# Editing a helical minibinder against a Nocardioidaceae tetratricopeptide repeat protein

The site on this tetratricopeptide repeat protein from Nocardioidaceae posed a mixed chemical problem. Nonpolar proline, valine, leucine and methionine side chains lay among hydroxyl groups and positively charged arginines, so a binder had to cover greasy surface without leaving polar groups buried and unpartnered.

Target sequence: MTIWMKPTLTEESIAAMEPLDAFRYAEELLDSRFPREAVRVLSPLAELEPNNAAVWELLGRAHFAAAHLGPAEDAFRTLTSLEPTNAWAHTALGLALDRQSRHREGAVHHRLAAAMGASDRDGTRVALVDRPGT

Starting binder: SLTPAERAANEALYREDLRKLEILDAWAEELRKSGGSEQDRDDAAAIRQTMRDIEEQIRKIEEAAQ

A model of the two together, with the target as the first chain:
Amino acid sequence: MTIWMKPTLTEESIAAMEPLDAFRYAEELLDSRFPREAVRVLSPLAELEPNNAAVWELLGRAHFAAAHLGPAEDAFRTLTSLEPTNAWAHTALGLALDRQSRHREGAVHHRLAAAMGASDRDGTRVALVDRPGT
Amino acid sequence: SLTPAERAANEALYREDLRKLEILDAWAEELRKSGGSEQDRDDAAAIRQTMRDIEEQIRKIEEAAQ
Repeated sequence: MTIWMKPTLTEESIAAMEPLDAFRYAEELLDSRFPREAVRVLSPLAELEPNNAAVWELLGRAHFAAAHLGPAEDAFRTLTSLEPTNAWAHTALGLALDRQSRHREGAVHHRLAAAMGASDRDGTRVALVDRPGT
Repeated sequence: SLTPAERAANEALYREDLRKLEILDAWAEELRKSGGSEQDRDDAAAIRQTMRDIEEQIRKIEEAAQ
């Protein structure tokens, strides 16, 4: 047995969670630096609740933290389709593209974030890249 | 049914969405006029997708106001 709080997850235990419990557990997993485990909880939740923007945001954050940059981009694109004027979502998508060295594409989304009223006053842009994986 | 606060929030969102569509349309048109690079065409496509998503949001707001 490891001395760490390593989660043990099965597909059956994940499927048995009520959606709110699964979401809260995934938040805890991500906060505890278990982003891959958070993805395992959130992926089926996103299929179950495909119009839940909070789920797509958290899934994108989990993929981003796990350096799953393609899946993070996909989740943030879904978030921007659900909330097209969400400045944070465009910033997050831009950052995911930047980490893939797709800087021109990322720049479009940073400019879209600005057009949505995102200023440096938003602050989430700085927090997302506090420890950049650039 | 919508509360008065919900109606006011929907109207504010509707007005903001219209302003954003105008800004994005001008930007996409500027990129279309420059017309040359593959990057400019890709950028215009991303902007137009965002505009379509905003238009869908507007339609939902209009439906909620019925």

All structures and binding outcomes here were computed predictions of interface quality, unsupported by experiment.

In the starting design, binder helix 1 laid Lys20, Leu24 and Trp27 across target Thr85, Met116, Arg111 and Leu112. Helix 2 ran from target Arg104 and Val108 to the loop carrying Pro84 and Thr85. Each mutant was made from, and compared with, the parent sequence, meaning the best design up to that point. All edits were in the 66-residue binder, and residues numbered 80 or higher belong to the target.

1. Glutamine 39 to glutamate, with aspartate 53 to asparagine, was predicted to improve binding. Glu39 stayed against target Arg104 and added a backbone hydrogen bond to it, while Asn53 kept the contacts with Ser81 and Pro84. An acid near arginine and a neutral amide near proline were both plausible gains, but their effects were not separated. This mutant became the parent sequence.

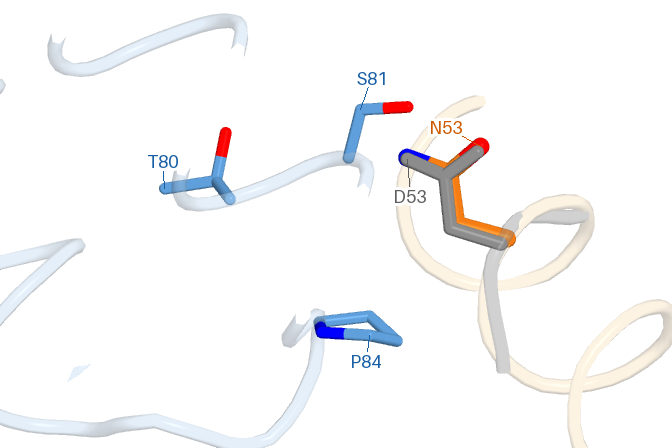
Aspartate 53 to asparagine beside target Thr80, Ser81 and Pro84, with the old side chain gray, the new one orange and target residues blue. Dashes in these pictures mark polar contacts in a single prediction; a bond that most other predictions lack is treated as absent in the text.

2. With tryptophan 27 to tyrosine, predicted affinity fell sharply. Tryptophan had rested against target Arg111 and Leu112, whereas tyrosine offered only a hydrogen bond to Arg111. Binder Leu24 lost Leu112, Glu39 lost its hydrogen bond, and Asp43 moved its salt bridge from Arg104 to Arg111. In this background, the new polar contacts apparently could not repay those losses.

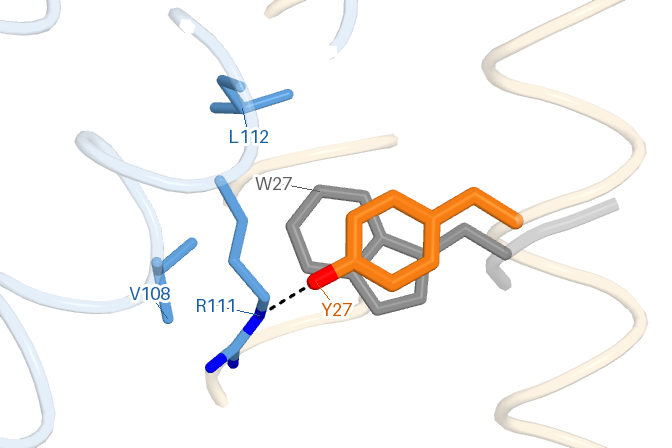
Tryptophan 27 to tyrosine, with target Val108, Arg111 and Leu112.

3. Asparagine 53 to aspartate and isoleucine 54 to arginine were predicted to diminish binding greatly. The old residues had covered target Ser81, Pro84 and Thr85, but the mutant could not be placed reliably. Since the starting design had accommodated Asp53, the long, charged Arg54 was the likelier cause.

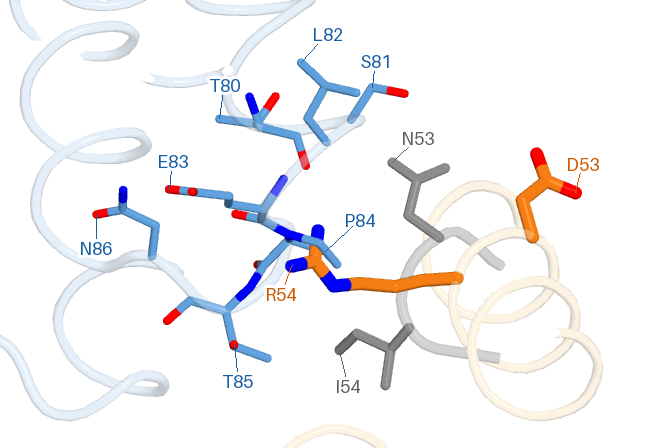
Isoleucine 54 to arginine and asparagine 53 to aspartate, overlaid on the parent's pose near target Ser81, Pro84 and Thr85.

4. Isoleucine 47 to alanine was predicted to boost binding. Ile47 had made no consistent target contact, and alanine only grazed Leu112, but the binder shifted. Trp27 gained target Ala115, Glu39 left Arg104 for a salt bridge with Arg111, and Leu24 lost Leu112. Removing bulk from helix 2 may have let the binder settle more favorably. Ala47 was carried forward.

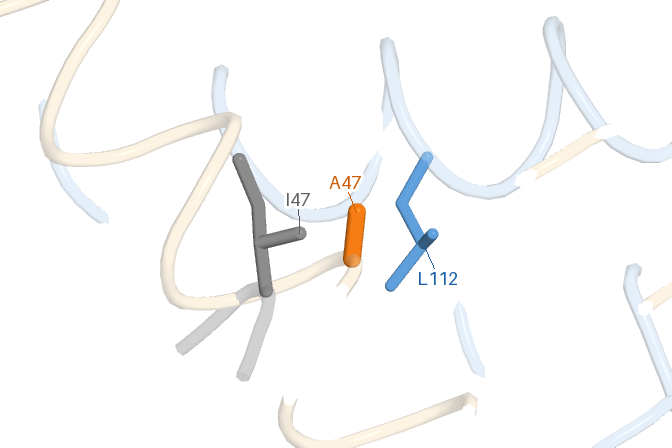
Isoleucine 47 to alanine, next to target Leu112.

5. The mutant combining tryptophan 27 to valine, isoleucine 54 to phenylalanine and glutamine 57 to alanine had greatly reduced predicted binding. No dependable complex emerged. The edits removed the ring against target Arg111, Leu112 and Ala115, enlarged a side chain at Pro84 and Thr85, and deleted an amide hydrogen-bonded to the Leu82 backbone. Any of these could have mattered.

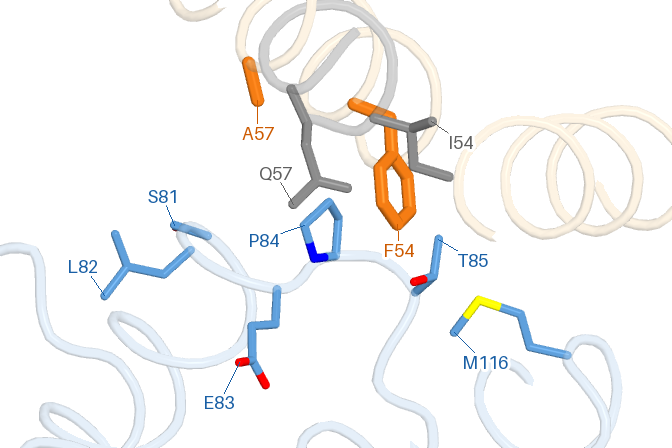
Isoleucine 54 to phenylalanine and glutamine 57 to alanine, overlaid on the parent's pose near target Leu82, Pro84 and Thr85.

6. After aspartate 17 to glutamate, glutamate 39 to glutamine and aspartate 43 to proline, predicted affinity fell steeply. The binder's placement became uncertain. Asp17 had only brushed target Thr85, but Glu39 and Asp43 had both formed salt bridges with Arg111. Losing those charges probably hurt, and proline may also have distorted helix 2.

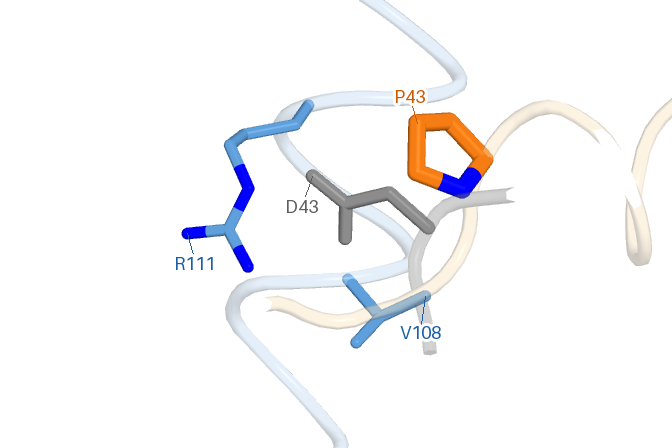
Aspartate 43 to proline, superposed on the parent's pose beside target Val108 and Arg111.

7. Tryptophan 27 to leucine, aspartate 43 to tryptophan and asparagine 53 to tyrosine were predicted to impair binding severely. No trustworthy arrangement was found. The edits shrank the cover over target Leu112 and Ala115, removed an acid paired with Arg111, and added rings that may have crowded Arg111 and Pro84.

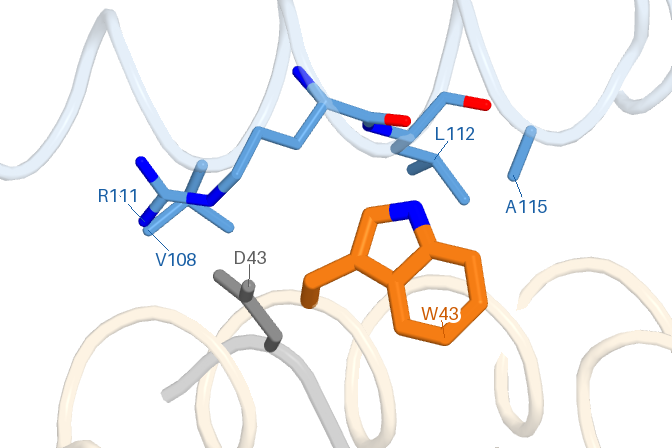
Aspartate 43 to tryptophan, superposed on the parent's pose near target Val108, Arg111, Leu112 and Ala115.

8. With aspartate 17 to tyrosine, lysine 20 to glycine and tryptophan 27 to tyrosine, predicted affinity rose. Tyr17 lay against target Pro84 and Thr85, Gly20 gave up most of lysine's contact with Thr85 and Met116, and Tyr27 retained only Ala115. Binder Ile23 reached Ser119, and Gln57 gained Leu82 contact and a hydrogen bond to the Ser81 backbone, although Thr50 lost Leu112 and Asp43 sat less closely against Arg111. A ring suits proline's nonpolar face, and glycine may have made room for it, but no edit could be credited alone. All three entered the parent sequence, including the tyrosine that had fared badly in mutant 2.

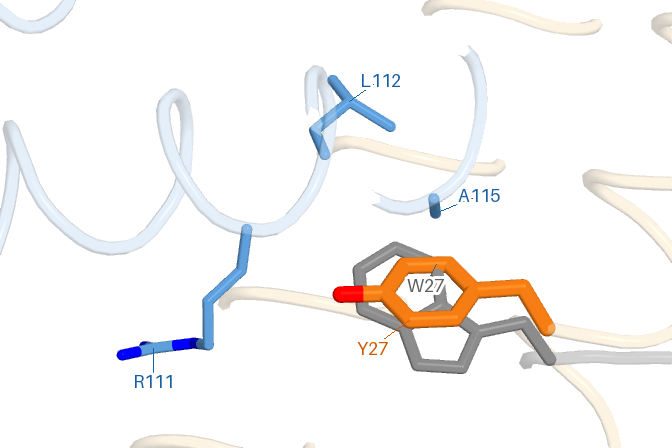
Tryptophan 27 to tyrosine, with target Arg111, Leu112 and Ala115.

9. Alanine 47 to tryptophan and asparagine 53 to valine were predicted to diminish binding greatly. Trp47 reached target Leu112 and Ala115, and Val53 still met Ser81 and Pro84, but binder Thr50 lost Pro84 and Gln57 lost Leu82. Bulk at position 47 may have levered helix 2 away, consistent with mutant 4.

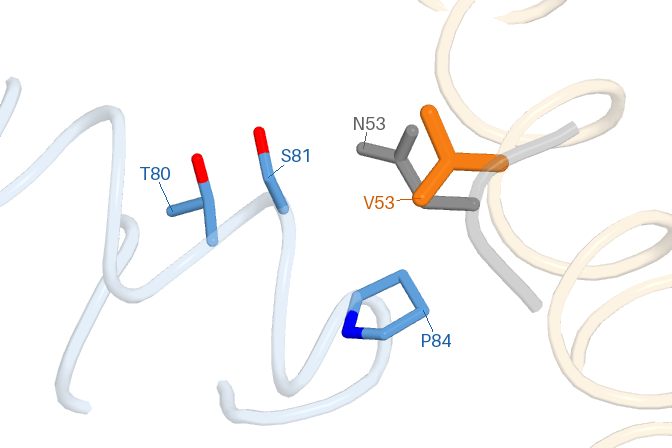
Asparagine 53 to valine, beside target Thr80, Ser81 and Pro84.

10. For glutamate 16 to lysine, alanine 46 to isoleucine and asparagine 53 to glutamate, predicted binding was much reduced. Glu16 had hydrogen-bonded to target Thr85 and lain against Arg121, whereas lysine, possibly repelled by that arginine, only skimmed Thr85. Glu53 loosened from Ser81 and Pro84. New Ile46 contacts with Glu105 and Val108 did not compensate.

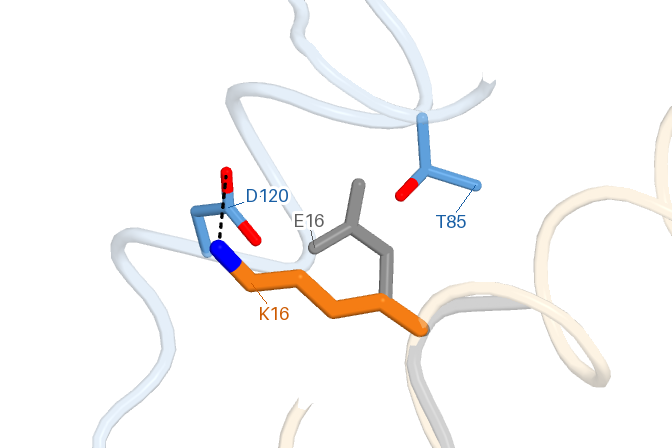
Glutamate 16 to lysine near target Thr85 and Asp120, with the parent overlaid on the new pose.

11. Glutamate 16 to leucine, with alanine 47 to lysine, was predicted to impair binding severely. The binder found no convincing position. Leucine could not reproduce glutamate's hydrogen bond to target Thr85, and lysine brought length and charge near nonpolar Leu112, so either could have been responsible.

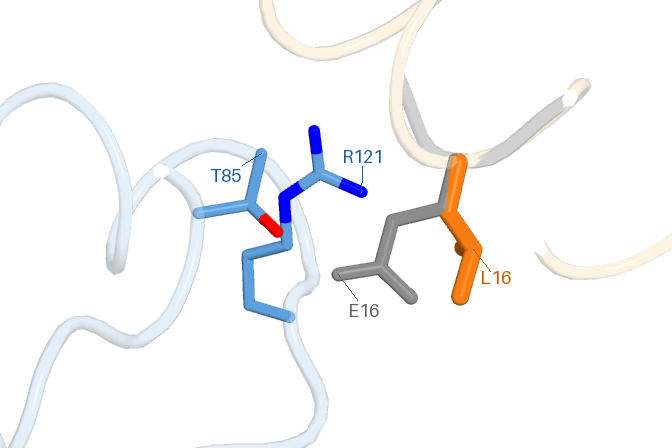
Glutamate 16 to leucine, overlaid on the parent's pose beside target Thr85 and Arg121.

12. Glutamate 16 to aspartate left predicted binding essentially unchanged. The shorter acid kept the hydrogen bond to target Thr85 but no longer reached Arg121, and binder Ile23 lost Ser119. Those two contacts therefore seemed dispensable here. The parent sequence retained Glu16.

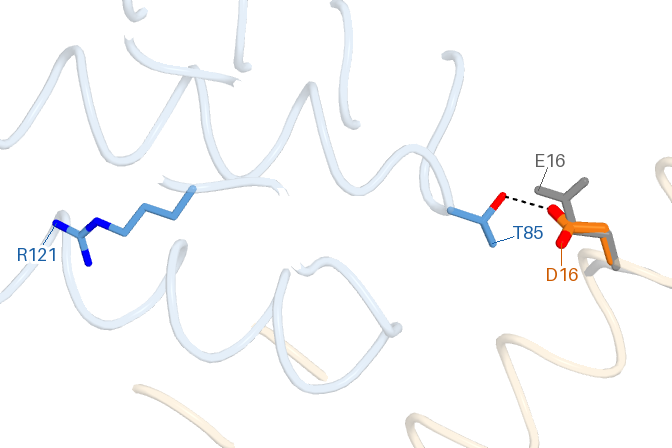
Glutamate 16 to aspartate, with target Thr85 and Arg121.

13. With tyrosine 27 to tryptophan, asparagine 53 to leucine and isoleucine 54 to methionine, predicted affinity fell. The binder shifted, bringing Trp27 to target Arg111 and Leu24 to Leu112. However, neither Leu53 nor Met54 held a lasting contact, and Gln57 lost its links to Ser81 and Leu82. Gains on the target helix apparently did not offset releasing the region around Pro84.

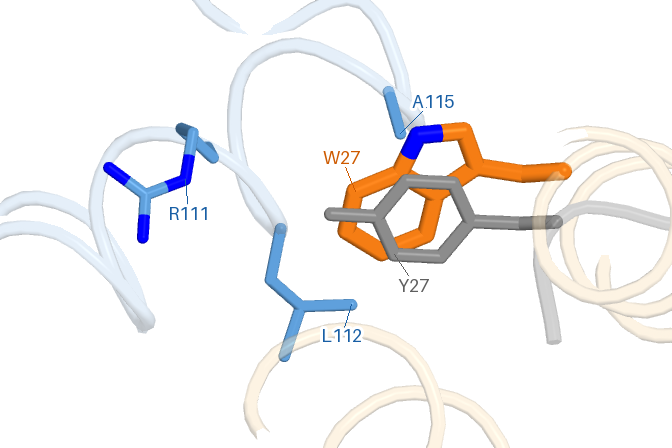
Tyrosine 27 to tryptophan, beside target Arg111, Leu112 and Ala115.

14. Arginine 19 to tryptophan, glycine 20 to glutamine and glutamate 39 to tyrosine were predicted to diminish binding greatly. The complex was too uncertain to interpret. Arg19 had donated a hydrogen bond to the target Ser119 backbone, while Glu39 by then only grazed Arg111. Losing that bond or crowding the space near Thr85 with glutamine were possible causes.

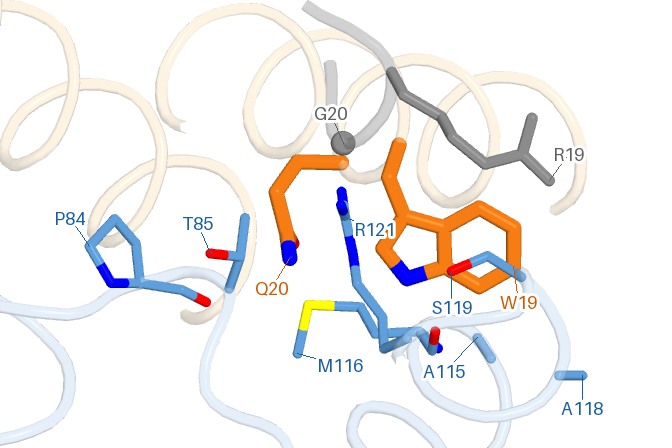
Arginine 19 to tryptophan and glycine 20 to glutamine, superposed on the parent's pose near target Thr85, Met116, Ser119 and Arg121.

15. After glutamate 39 to lysine and isoleucine 54 to tyrosine, predicted affinity fell sharply. The binder docked differently, with Lys39 disengaged and Tyr54 only brushing target Pro84 and His90. The ring may have fitted poorly where isoleucine had met Pro84 and Thr85, and lysine may have been unwelcome near Arg111.

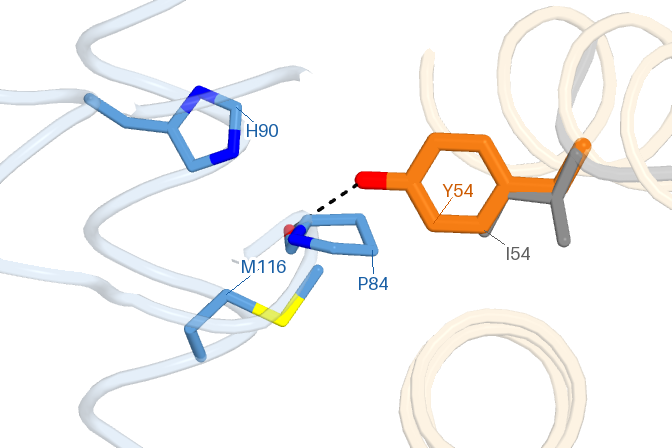
Isoleucine 54 to tyrosine near target Pro84, His90 and Met116, with the parent overlaid on the new pose.

16. Arginine 19 to histidine, glutamate 39 to valine and isoleucine 54 to leucine greatly reduced predicted binding. In a different binding arrangement, His19 and Val39 had no stable partners, and Leu54 left target Pro84 and Thr85 for a marginal contact with Arg111. Isoleucine's particular branching may have mattered, though the lost Arg19 hydrogen bond offered another explanation.

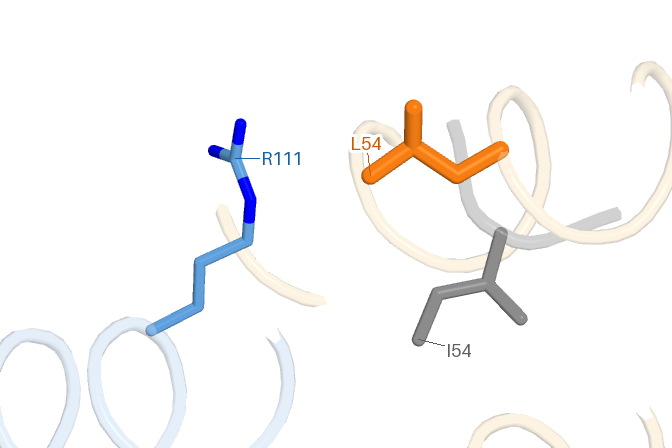
Isoleucine 54 to leucine near target Arg111, with the parent superposed on the new pose.

17. Tyrosine 17 to histidine, tyrosine 27 to tryptophan and aspartate 43 to asparagine were predicted to impair binding severely. His17 kept target Thr85 but lost Pro84, and binder Thr50 also left that proline. Neutral Asn43 gave up the Arg111 salt bridge. These losses probably outweighed the contacts Trp27 made with Arg111 and Leu112.

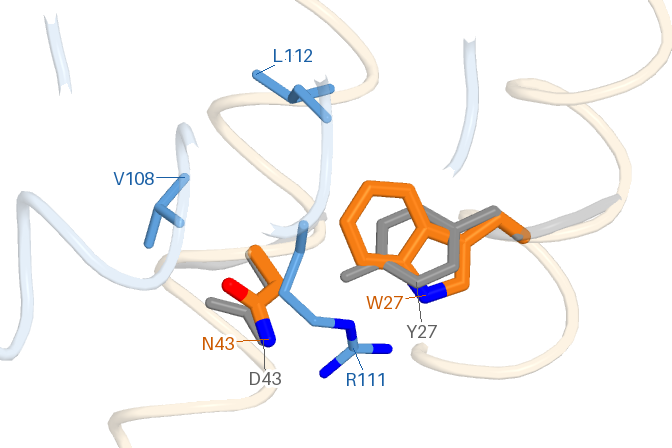
Tyrosine 27 to tryptophan and aspartate 43 to asparagine near target Val108, Arg111 and Leu112, with the parent overlaid on the new pose.

18. With glutamate 16 to glutamine, arginine 19 to tryptophan and leucine 24 to phenylalanine, predicted affinity fell steeply. The old helix 1 residues had engaged target Thr85, Arg121, Ser119 and Met116, and the mutant had no well-defined placement. Trp19 had accompanied the same result in mutant 14, but was never tested alone.

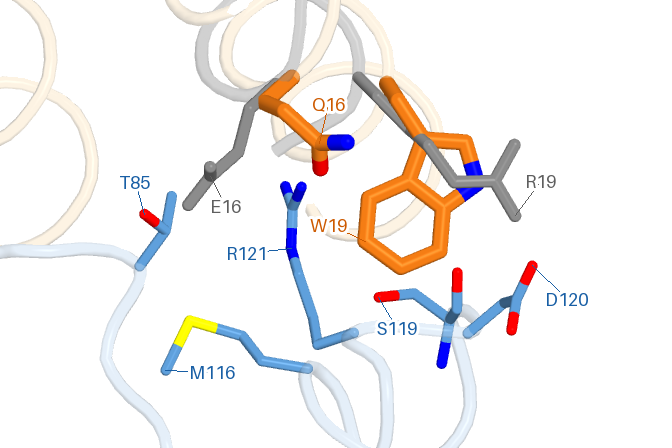
Arginine 19 to tryptophan and glutamate 16 to glutamine, overlaid on the parent's pose near target Thr85, Ser119 and Arg121.

19. For alanine 46 to glycine, predicted binding was about the same. Both residues made only glancing contact with target Val108 and Leu112, suggesting that the methyl group contributed little. The parent sequence kept Ala46.

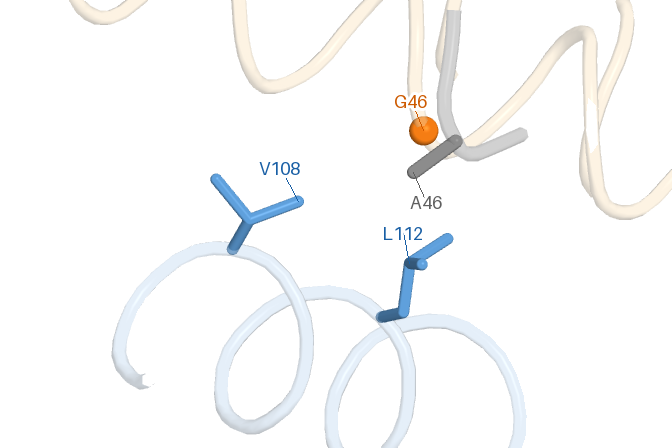
Alanine 46 to glycine, beside target Val108 and Leu112.

The best design overall was mutant 8, which had a confidently modelled interface and was predicted to bind far better than the start. It carried aspartate 17 to tyrosine, lysine 20 to glycine, tryptophan 27 to tyrosine, glutamine 39 to glutamate, isoleucine 47 to alanine and aspartate 53 to asparagine.

Final binder: SLTPAERAANEALYREYLRGLEILDAYAEELRKSGGSEEDRDDAAAARQTMRNIEEQIRKIEEAAQ

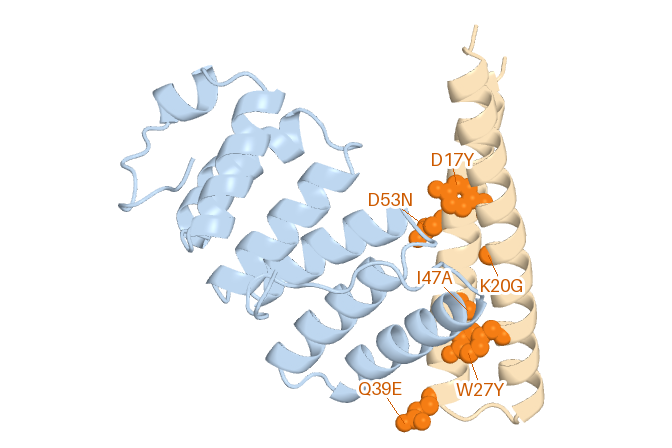
The final complex, with the target pale blue, the binder pale orange and side chains that differ from the start as orange spheres.

The predictions favored a binder that enclosed the target's Pro84 and Thr85 loop from both helices, using an aromatic Tyr17, branched Thr50 and Ile54, and neutral amides at Asn53 and Gln57. Binder Ile23, Leu24 and Tyr27 supplied largely nonpolar cover for target Ser119, Met116 and Ala115, although the preferred ring at position 27 seemed to depend on the surrounding sequence. The favored polar links were an acid of either length at position 16 for Thr85, Asp43 for Arg111, and hydrogen bond donors at Arg19 and Gln57 for the backbones of Ser119 and Ser81.

The predictions also favored a small residue at position 47, the only gain traced to a single edit. They disfavored mutants that restored bulk there, replaced Ile54 or Arg19, or removed the acid at 16 or 43, though each of those warnings came from combined edits. Extra contact around target Val108 and Leu112 did not pay when it came with a looser hold around Pro84.